# Editing a nanobody against a bacterial antibiotic biosynthesis monooxygenase

Target sequence: MLKYGLLAKLEAKPGMEREVATLLAGALPIAQGEHETRTWYAFRSGPTSFGIFDTFEDEHGREAHLQGQIAKALMDNADRLLARPPTIDKIDLMAAKN

Starting nanobody (VHH): QVQLVESGGALVQPGGSLRLSCAASGFTVSTYAMRWYRQAPGKEREWVAYISAYEGSTSYEDSVKGRFTISRDDARNTVYLQMNSLKPEDTAVYYCAKQSIDDGVLKLSSWGQGTQVTVSS

A model of the two together, with the target as the first chain:
């Protein structure tokens, strides 16, 4: 069966990189409490470029995560920390190796 | 077609209570994160309360924590804000808002018209 994913991309304002990293790392306990969020990876892909990639077994789990406390934290801190609003892509996983 | 209608705002004395309602049409409230904001005259709109989709986990701005409760009635498609121990500082127009993705971006995509809460003796 196809798996469901989300890819969030965050661009930090110059000088806010450490705070963005702290926000993302600090969200881990929230993600661990979300039973339908099967995997969750917060990452840094460049000096000011960050992201989150996560996976779900169904659309319900993906929508619950997207409308949950981590998404709230991102939206609430975006104006202060990010050069632009976060972007979020819904992903259909075509293949995976665990 | 998406509409949010706030109601229940009134003039109350300090220490009083009010319950605000946000009736939704055109979408199912339980499938979206919903928020309350408020705006006092001459101030920026500020976040007050949040309820997540499905599970309904809640969070609050520090100044209202312990006094305000956000809740949801899925059968009536309505979000509530129970406000207790009201203070003059709570005087504002209160708005509810729907969170959604628009063109790959999380946004507050819909707002109600607001309901006035006035706390004064």
């Amino acid at each position: 069966m196809l798996k469901y994913g989300l890819l969030a991309k965050l661009e930090a304002k110059p000088g806010m990189e450490r705070e963005v990293a702290t926000l993302l790392a600090g969200a881990l306990p929230i993600a661990q409490g979300e039973h339908e969020t099967r995997t969750w990876y917060a990452f840094r892909s460049g000096p000011t470029s960050f992201g989150i990639f996560d996976t779900f077994e169904d659309e319900h789990g993906r929508e619950a995560h997207l409308q949950g406390q981590i998404a709230k934290a991102l939206m609430d801190n975006a104006d202060r920390l990010l050069a632009r609003p976060p972007t979020i892509d819904k992903i259909d996983l075509m293949a995976a190796k665990n | 077609q998406v509409q949010l209608v706030e109601s229940g705002g009134a003039l109350v004395q300090p220490g009083g209570s009010l319950r605000l309602s946000c009736a939704a049409s055109g979408f199912t409230v339980s499938t979206y994160a919903m928020r309350w904001y408020r705006q006092a005259p001459g101030k920026e709109r500020e976040w007050v309360a949040y309820i997540s989709a499905y599970e309904g986990s809640t969070s609050y701005e520090d100044s209202v924590k312990g006094r305000f409760t956000i809740s949801r009635d899925d059968a009536r498609n309505t979000v509530y804000l129970q406000m207790n121990s009201l203070k003059p500082e709570d005087t504002a127009v209160y708005y509810c808002a729907k969170q959604s993705i628009d063109d790959g971006v999380l946004k507050l995509s819909s707002w109600g018209q607001g309901t006035q809460v006035t706390v004064s003796s």

The site on the monooxygenase centers on a largely helical stretch from His60 to Asp76 and a loop and strand from Pro85 to Lys90. Residues are numbered sequentially along each chain, not by an antibody scheme.

All structures and effects on binding here are computed, not measured. Each variant is made from, and compared with, the best design so far, called the incumbent.

## Y32H

Computed binding goes up sharply with Y32H in CDR1, and this variant becomes the incumbent. The starting nanobody cannot be placed reliably on the target, whereas this one can. His32 only grazes the target's Gln67, so direct contact does not explain the size of the gain.

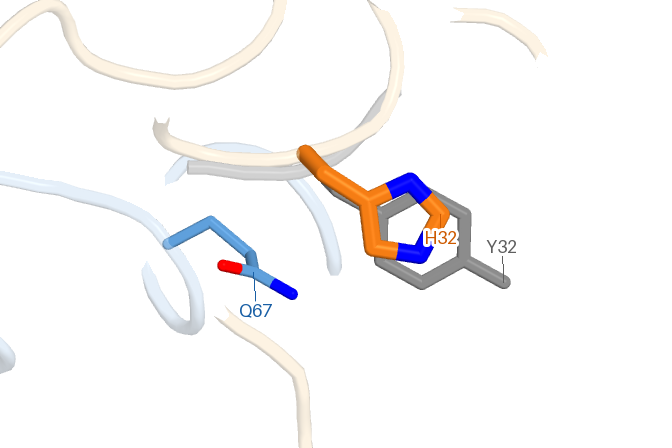
Y32H beside target Gln67, with the old side chain in gray, the new one in orange and the target in blue. Only one of the repeated predictions is pictured each time, with dashes for its possible hydrogen bonds; the discussion ignores those that don't recur across predictions.

## R35N

The R35N variant is predicted to bind far more weakly. Arg35 in CDR1 forms a salt bridge with the target's Asp76, and with asparagine the model finds no dependable binding mode. A short, neutral amide probably cannot replace that charge pair.

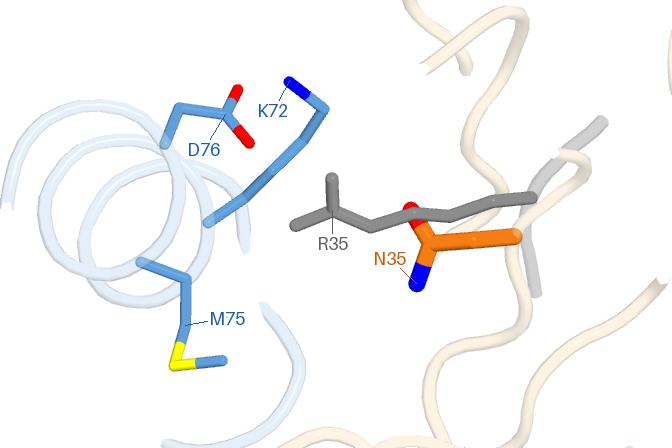
R35N with target Lys72, Met75 and Asp76.

## R35K/L106G

Computed binding falls steeply with R35K/L106G, and the nanobody's placement becomes uncertain. Lysine keeps the charge facing target Asp76 but changes its reach and shape. Glycine removes the CDR3 side chain lying against target Ala71, Met75 and Ile88. Either edit could be responsible.

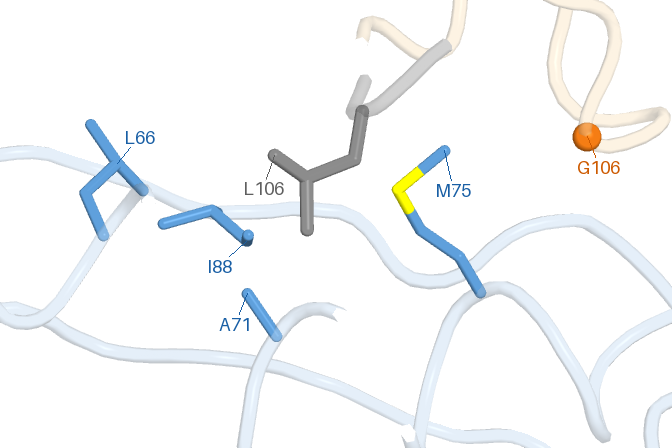
L106G, overlaid on the incumbent's pose, with target Leu66, Ala71, Met75 and Ile88.

## I101L/D102E

With I101L/D102E in CDR3, the nanobody is expected to be a stronger binder, and both edits carry forward. Leu101 rests against target Leu66 and Ile88, as isoleucine does, while neither acid at position 102 makes a lasting contact. Leucine may fit this hydrophobic patch better, but the two effects cannot be separated.

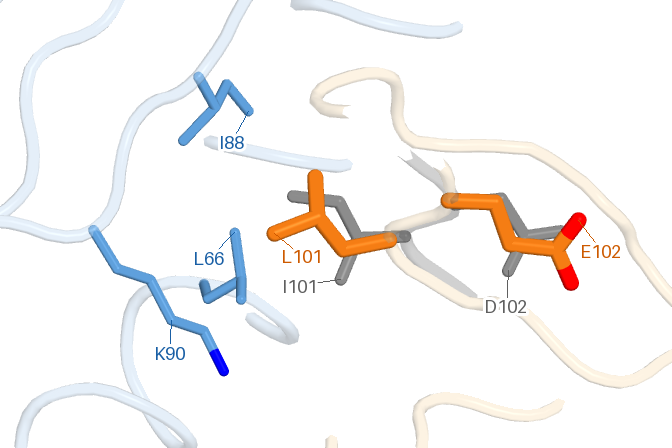
I101L/D102E with target Leu66, Ile88 and Lys90.

## H32N/G104H

H32N/G104H is predicted to bind much more weakly. Asn32, like histidine, only brushes target Gln67. His104 keeps glycine's main-chain hydrogen bond with target Ile88 and adds bonds to that residue's backbone and to target Asp89. These contacts do not account for the loss, which could come from either edit.

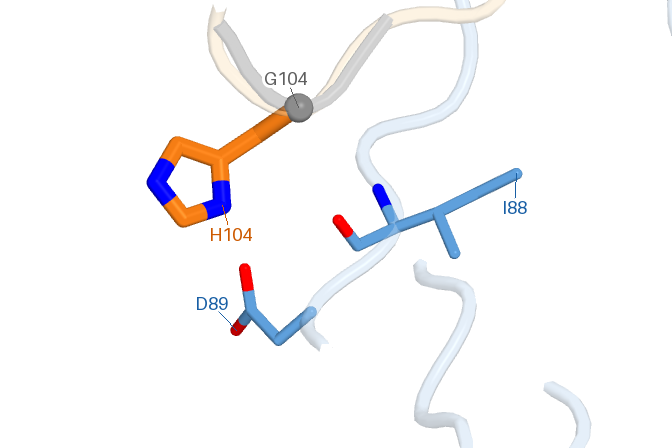
G104H with target Ile88 and Asp89.

## Q99L

Q99L sends computed binding far down. Gln99 in CDR3 hydrogen-bonds to target Gln67 through both backbone and side chain, and leans on target Met75. The leucine variant has no trustworthy docked structure, perhaps because its side chain can supply nonpolar contact but no hydrogen bond.

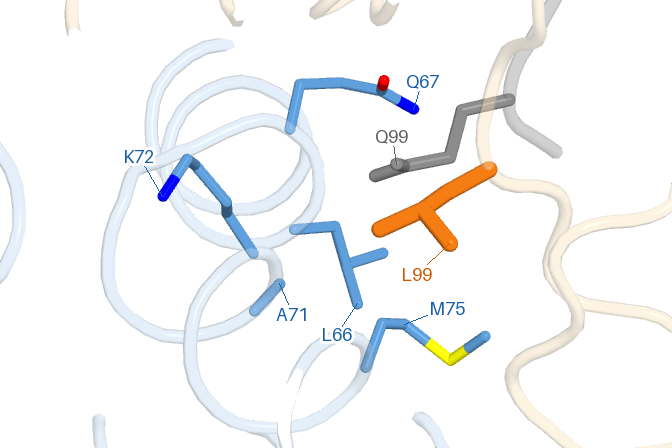
Q99L with target Leu66, Gln67, Ala71, Lys72 and Met75.

## S59R

A much weaker binder is expected from S59R in CDR2. Arginine still hydrogen-bonds to target Gln69, but neighboring contacts shift. The nanobody's Tyr50 loses its packing against target Gly68 and Gln69, and its Ser57 loses a backbone bond to Gln69. The larger side chain seems to unsettle CDR2, at a cost that new contacts elsewhere with target Leu66, Gln67 and Lys90 do not repay.

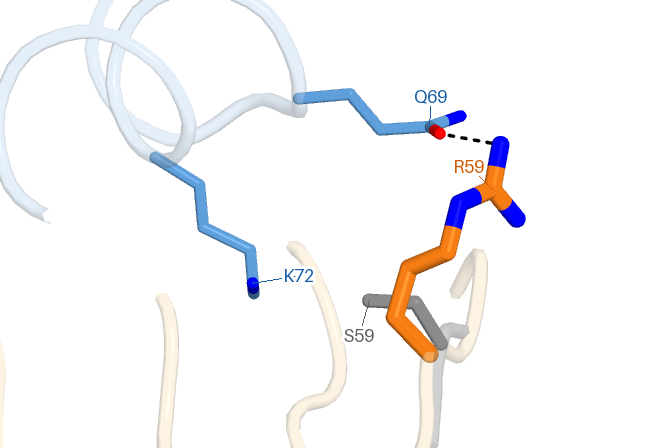
S59R with target Gln69 and Lys72.

## H32Y/Y54G

Computed binding goes down with H32Y/Y54G. Tyr54 in CDR2 covers target His60, Glu63 and Ala64, contacts that glycine gives up, while position 32 still just skims target Gln67. Losing the Tyr54 ring is a plausible cause, but this variant also undoes the favorable Y32H edit.

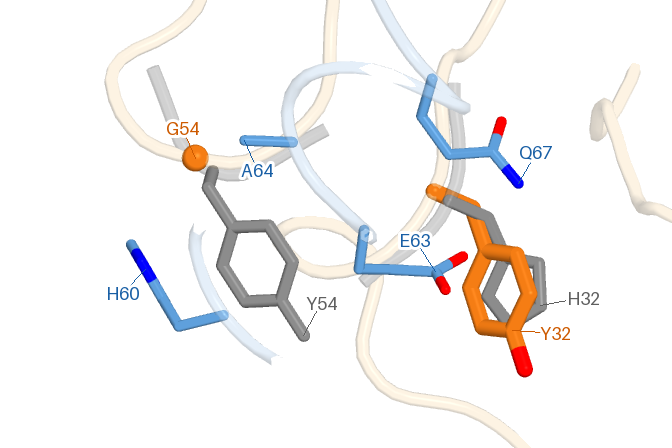
H32Y/Y54G with target His60, Glu63, Ala64 and Gln67.

## V105I

V105I leaves computed binding about the same, so the incumbent keeps valine. Both side chains make only glancing contact with target Pro85 and Pro86, and an extra carbon apparently has little to add at this edge of the interface.

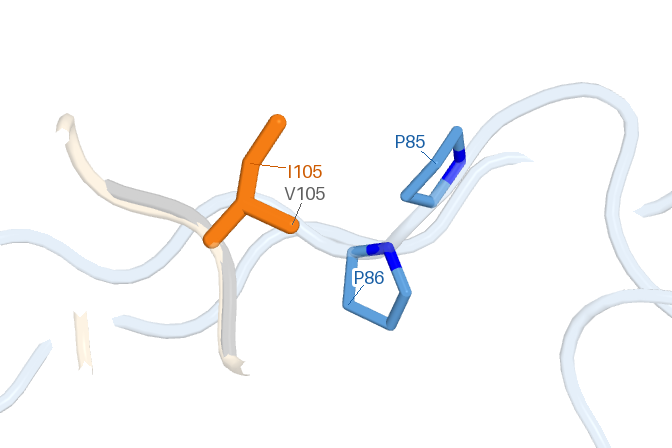
V105I with target Pro85 and Pro86.

## Y50L/G104Y

The Y50L/G104Y variant is expected to be a far weaker binder and has no reliable modelled complex. Tyr50 in CDR2 hydrogen-bonds to the target backbone at Gln67 and Gly68 and lies against Gly68, Gln69 and Lys72. Leucine lacks both its ring and its hydroxyl. Tyr104 meanwhile adds bulk where the CDR3 backbone meets target Ile88, so both edits are suspects.

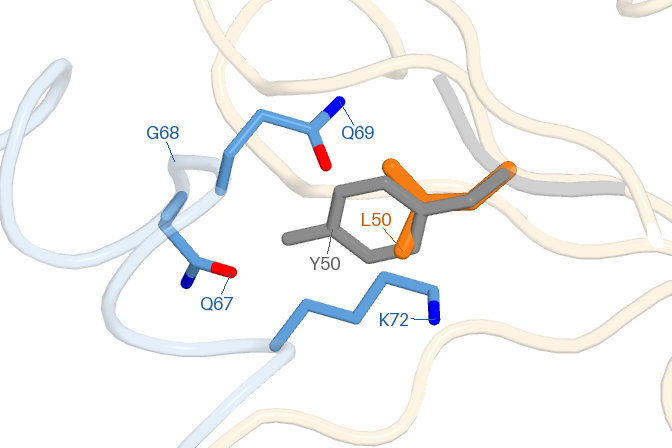
Y50L, overlaid on the incumbent's pose, with target Gln67, Gly68, Gln69 and Lys72.

## R35N, revisited

On an incumbent that now includes I101L/D102E, R35N again lowers computed binding greatly. This time the complex can be inspected. The salt bridge to target Asp76 is gone, Asn35 scarcely reaches target Lys72, and the nanobody's Leu106 leaves target Ala71. Added packing elsewhere against target Gln67, Gln69 and Lys90 does not appear to compensate.

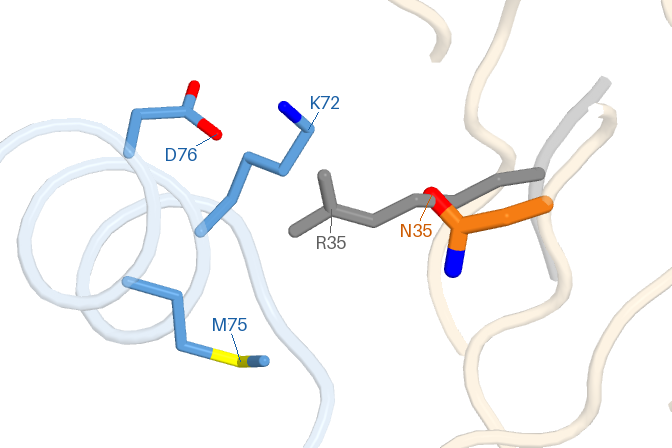
R35N with target Lys72, Met75 and Asp76.

## L108I

The L108I variant is predicted to bind more tightly and takes over as incumbent. Either isomer at this CDR3 position sits against target Met75, although the nanobody's Leu106 now loses its contact with that methionine. Branching closer to the backbone may improve the local fit, but the contacts alone do not show why.

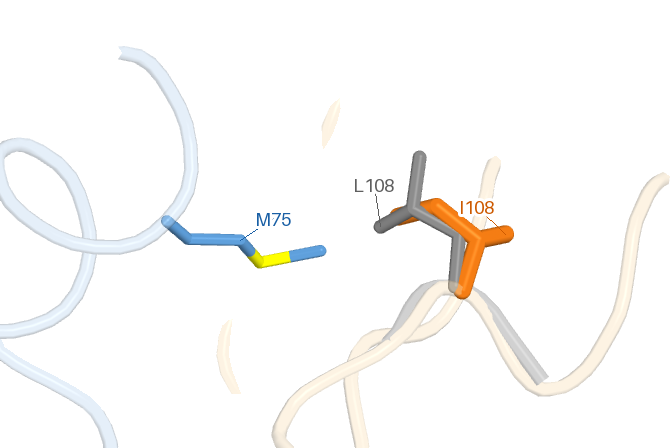
L108I with target Met75.

## S59W/G104R

S59W/G104R is predicted to bind more weakly. Arg104 preserves the main-chain bond with target Ile88, touches Thr87 and forms a salt bridge with Asp89. Trp59 trades a hydrogen bond to target Gln69 for packing against Gln69 and Lys72. Gln69 also loses its hydrogen bonds with the nanobody's Ser57 and its packing with Tyr50. The resemblance to S59R suggests that bulk at position 59 is costly, though the effect of Arg104 remains unknown.

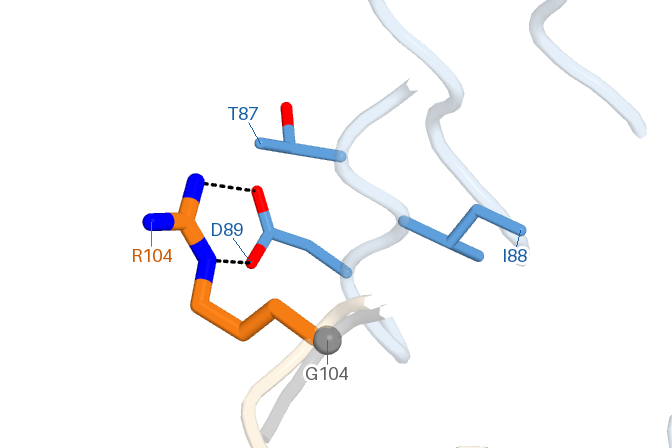
G104R with target Thr87, Ile88 and Asp89.

## A33L/G104I

Computed binding drops heavily with A33L/G104I, and no convincing binding mode emerges. Ala33 in CDR1 nestles against target Gln67 and bonds to it through the backbone, while Gly104 pairs with the backbone of target Ile88. Larger side chains might obstruct either close approach.

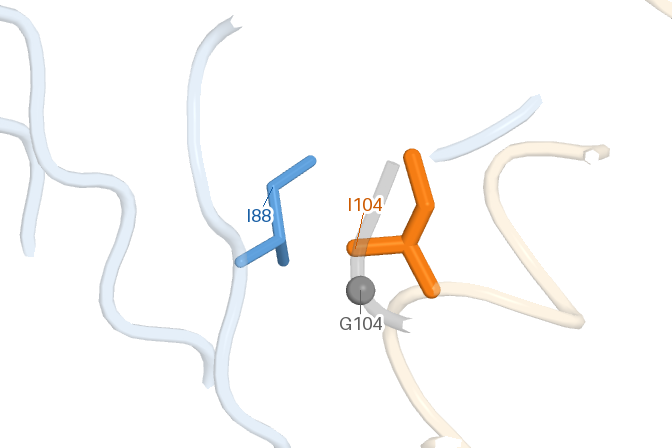
G104I with target Ile88.

## Y50D

Y50D is expected to make a much weaker binder. Aspartate gains a salt bridge with target Lys72 but gives up tyrosine's contacts along target Gln67 to Gln69. The nanobody's Ser57 and Ser59 also lose their hydrogen bonds to Gln69. The ring probably supports this whole CDR2 network in a way that a charge pair cannot.

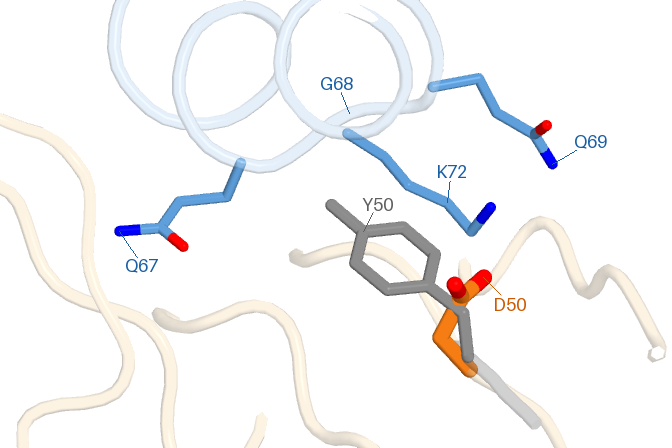
Y50D with target Gln67, Gly68, Gln69 and Lys72.

## Q99D

With Q99D, the nanobody is predicted to bind far more weakly and cannot be positioned with confidence. Aspartate is polar, but it is shorter than glutamine, is charged and lacks a side-chain hydrogen-bond donor. Together with Q99L, this suggests that engaging target Gln67 and Met75 takes both glutamine's length and its amide.

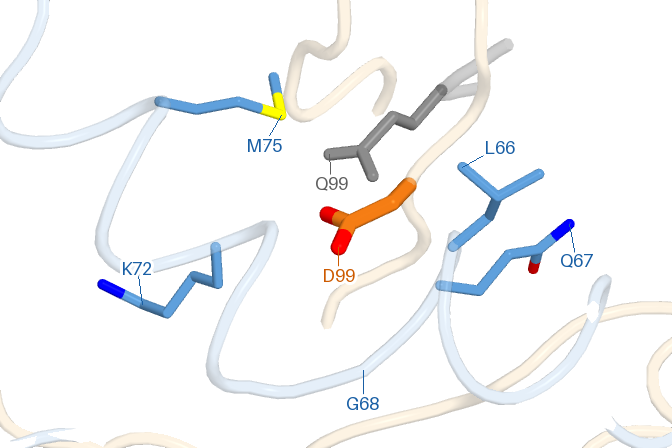
Q99D with target Leu66, Gln67, Gly68, Lys72 and Met75.

## R35K

R35K on its own brings a large fall in computed binding. In the incumbent, Arg35 pairs with target Asp76 and lies along Met75, whereas lysine holds no stable contact. Other contacts rearrange, with losses at target Gly68 and Ala71 and gains at Lys72 and Lys90. Positive charge alone seems insufficient without arginine's reach and flat guanidinium group.

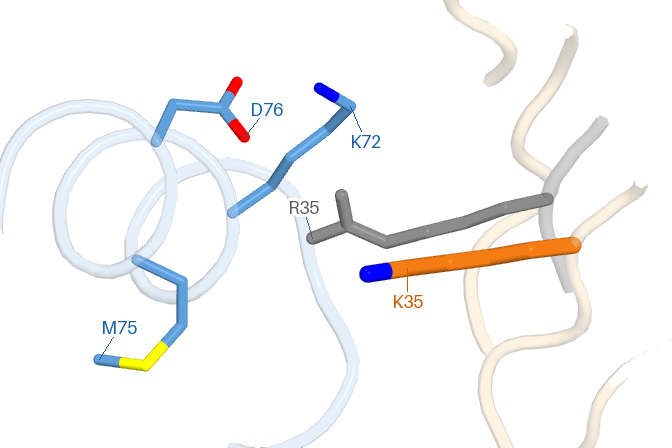
R35K with target Lys72, Met75 and Asp76.

## Y32H/I101L/D102E/L108I

The best design of the series carries Y32H/I101L/D102E/L108I. Its interface is modelled with confidence, and it is predicted to bind far more tightly than the starting nanobody.

Final sequence: QVQLVESGGALVQPGGSLRLSCAASGFTVSTHAMRWYRQAPGKEREWVAYISAYEGSTSYEDSVKGRFTISRDDARNTVYLQMNSLKPEDTAVYYCAKQSLEDGVLKISSWGQGTQVTVSS

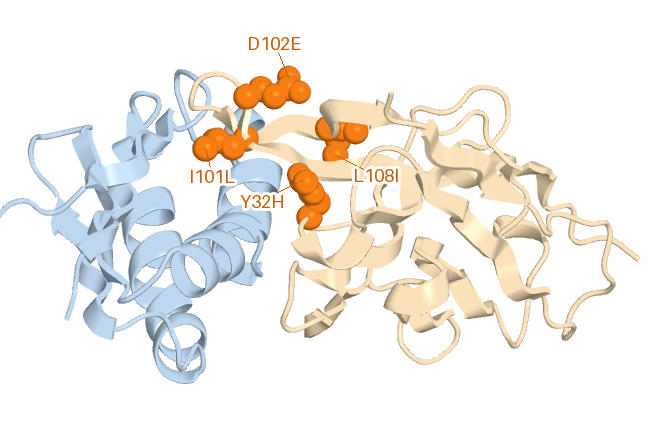
The final complex, with the target in pale blue, the nanobody in pale orange and the Y32H/I101L/D102E/L108I side chains as orange spheres.

## What this target wants from a binder

The predictions favor a precise polar network around target Gln67 to Gln69. The nanobody supplies it through the amide of Gln99, the ring and hydroxyl of Tyr50, the backbones of Ala33 and Ala53, and small serines at 57 and 59. Opposite target Asp76, they favor arginine at 35.

The target's hydrophobic surface of Leu66, Ala71, Met75 and Ile88 suits aliphatic CDR3 side chains: Leu101, Leu106 and, in preference to leucine, Ile108. The nanobody's Tyr54 covers the helix near target His60. Histidine is favored over tyrosine at 32 for unclear reasons, and position 105 accepts valine or isoleucine.

The predictions argue against shorter side chains at 35, leucine or aspartate at 99, loss of the ring at 50, and bulk at 59. Glycine is the cautious choice at 104, although its replacements appear only alongside other edits. Above all, they disfavor buying a new contact at the expense of the existing network.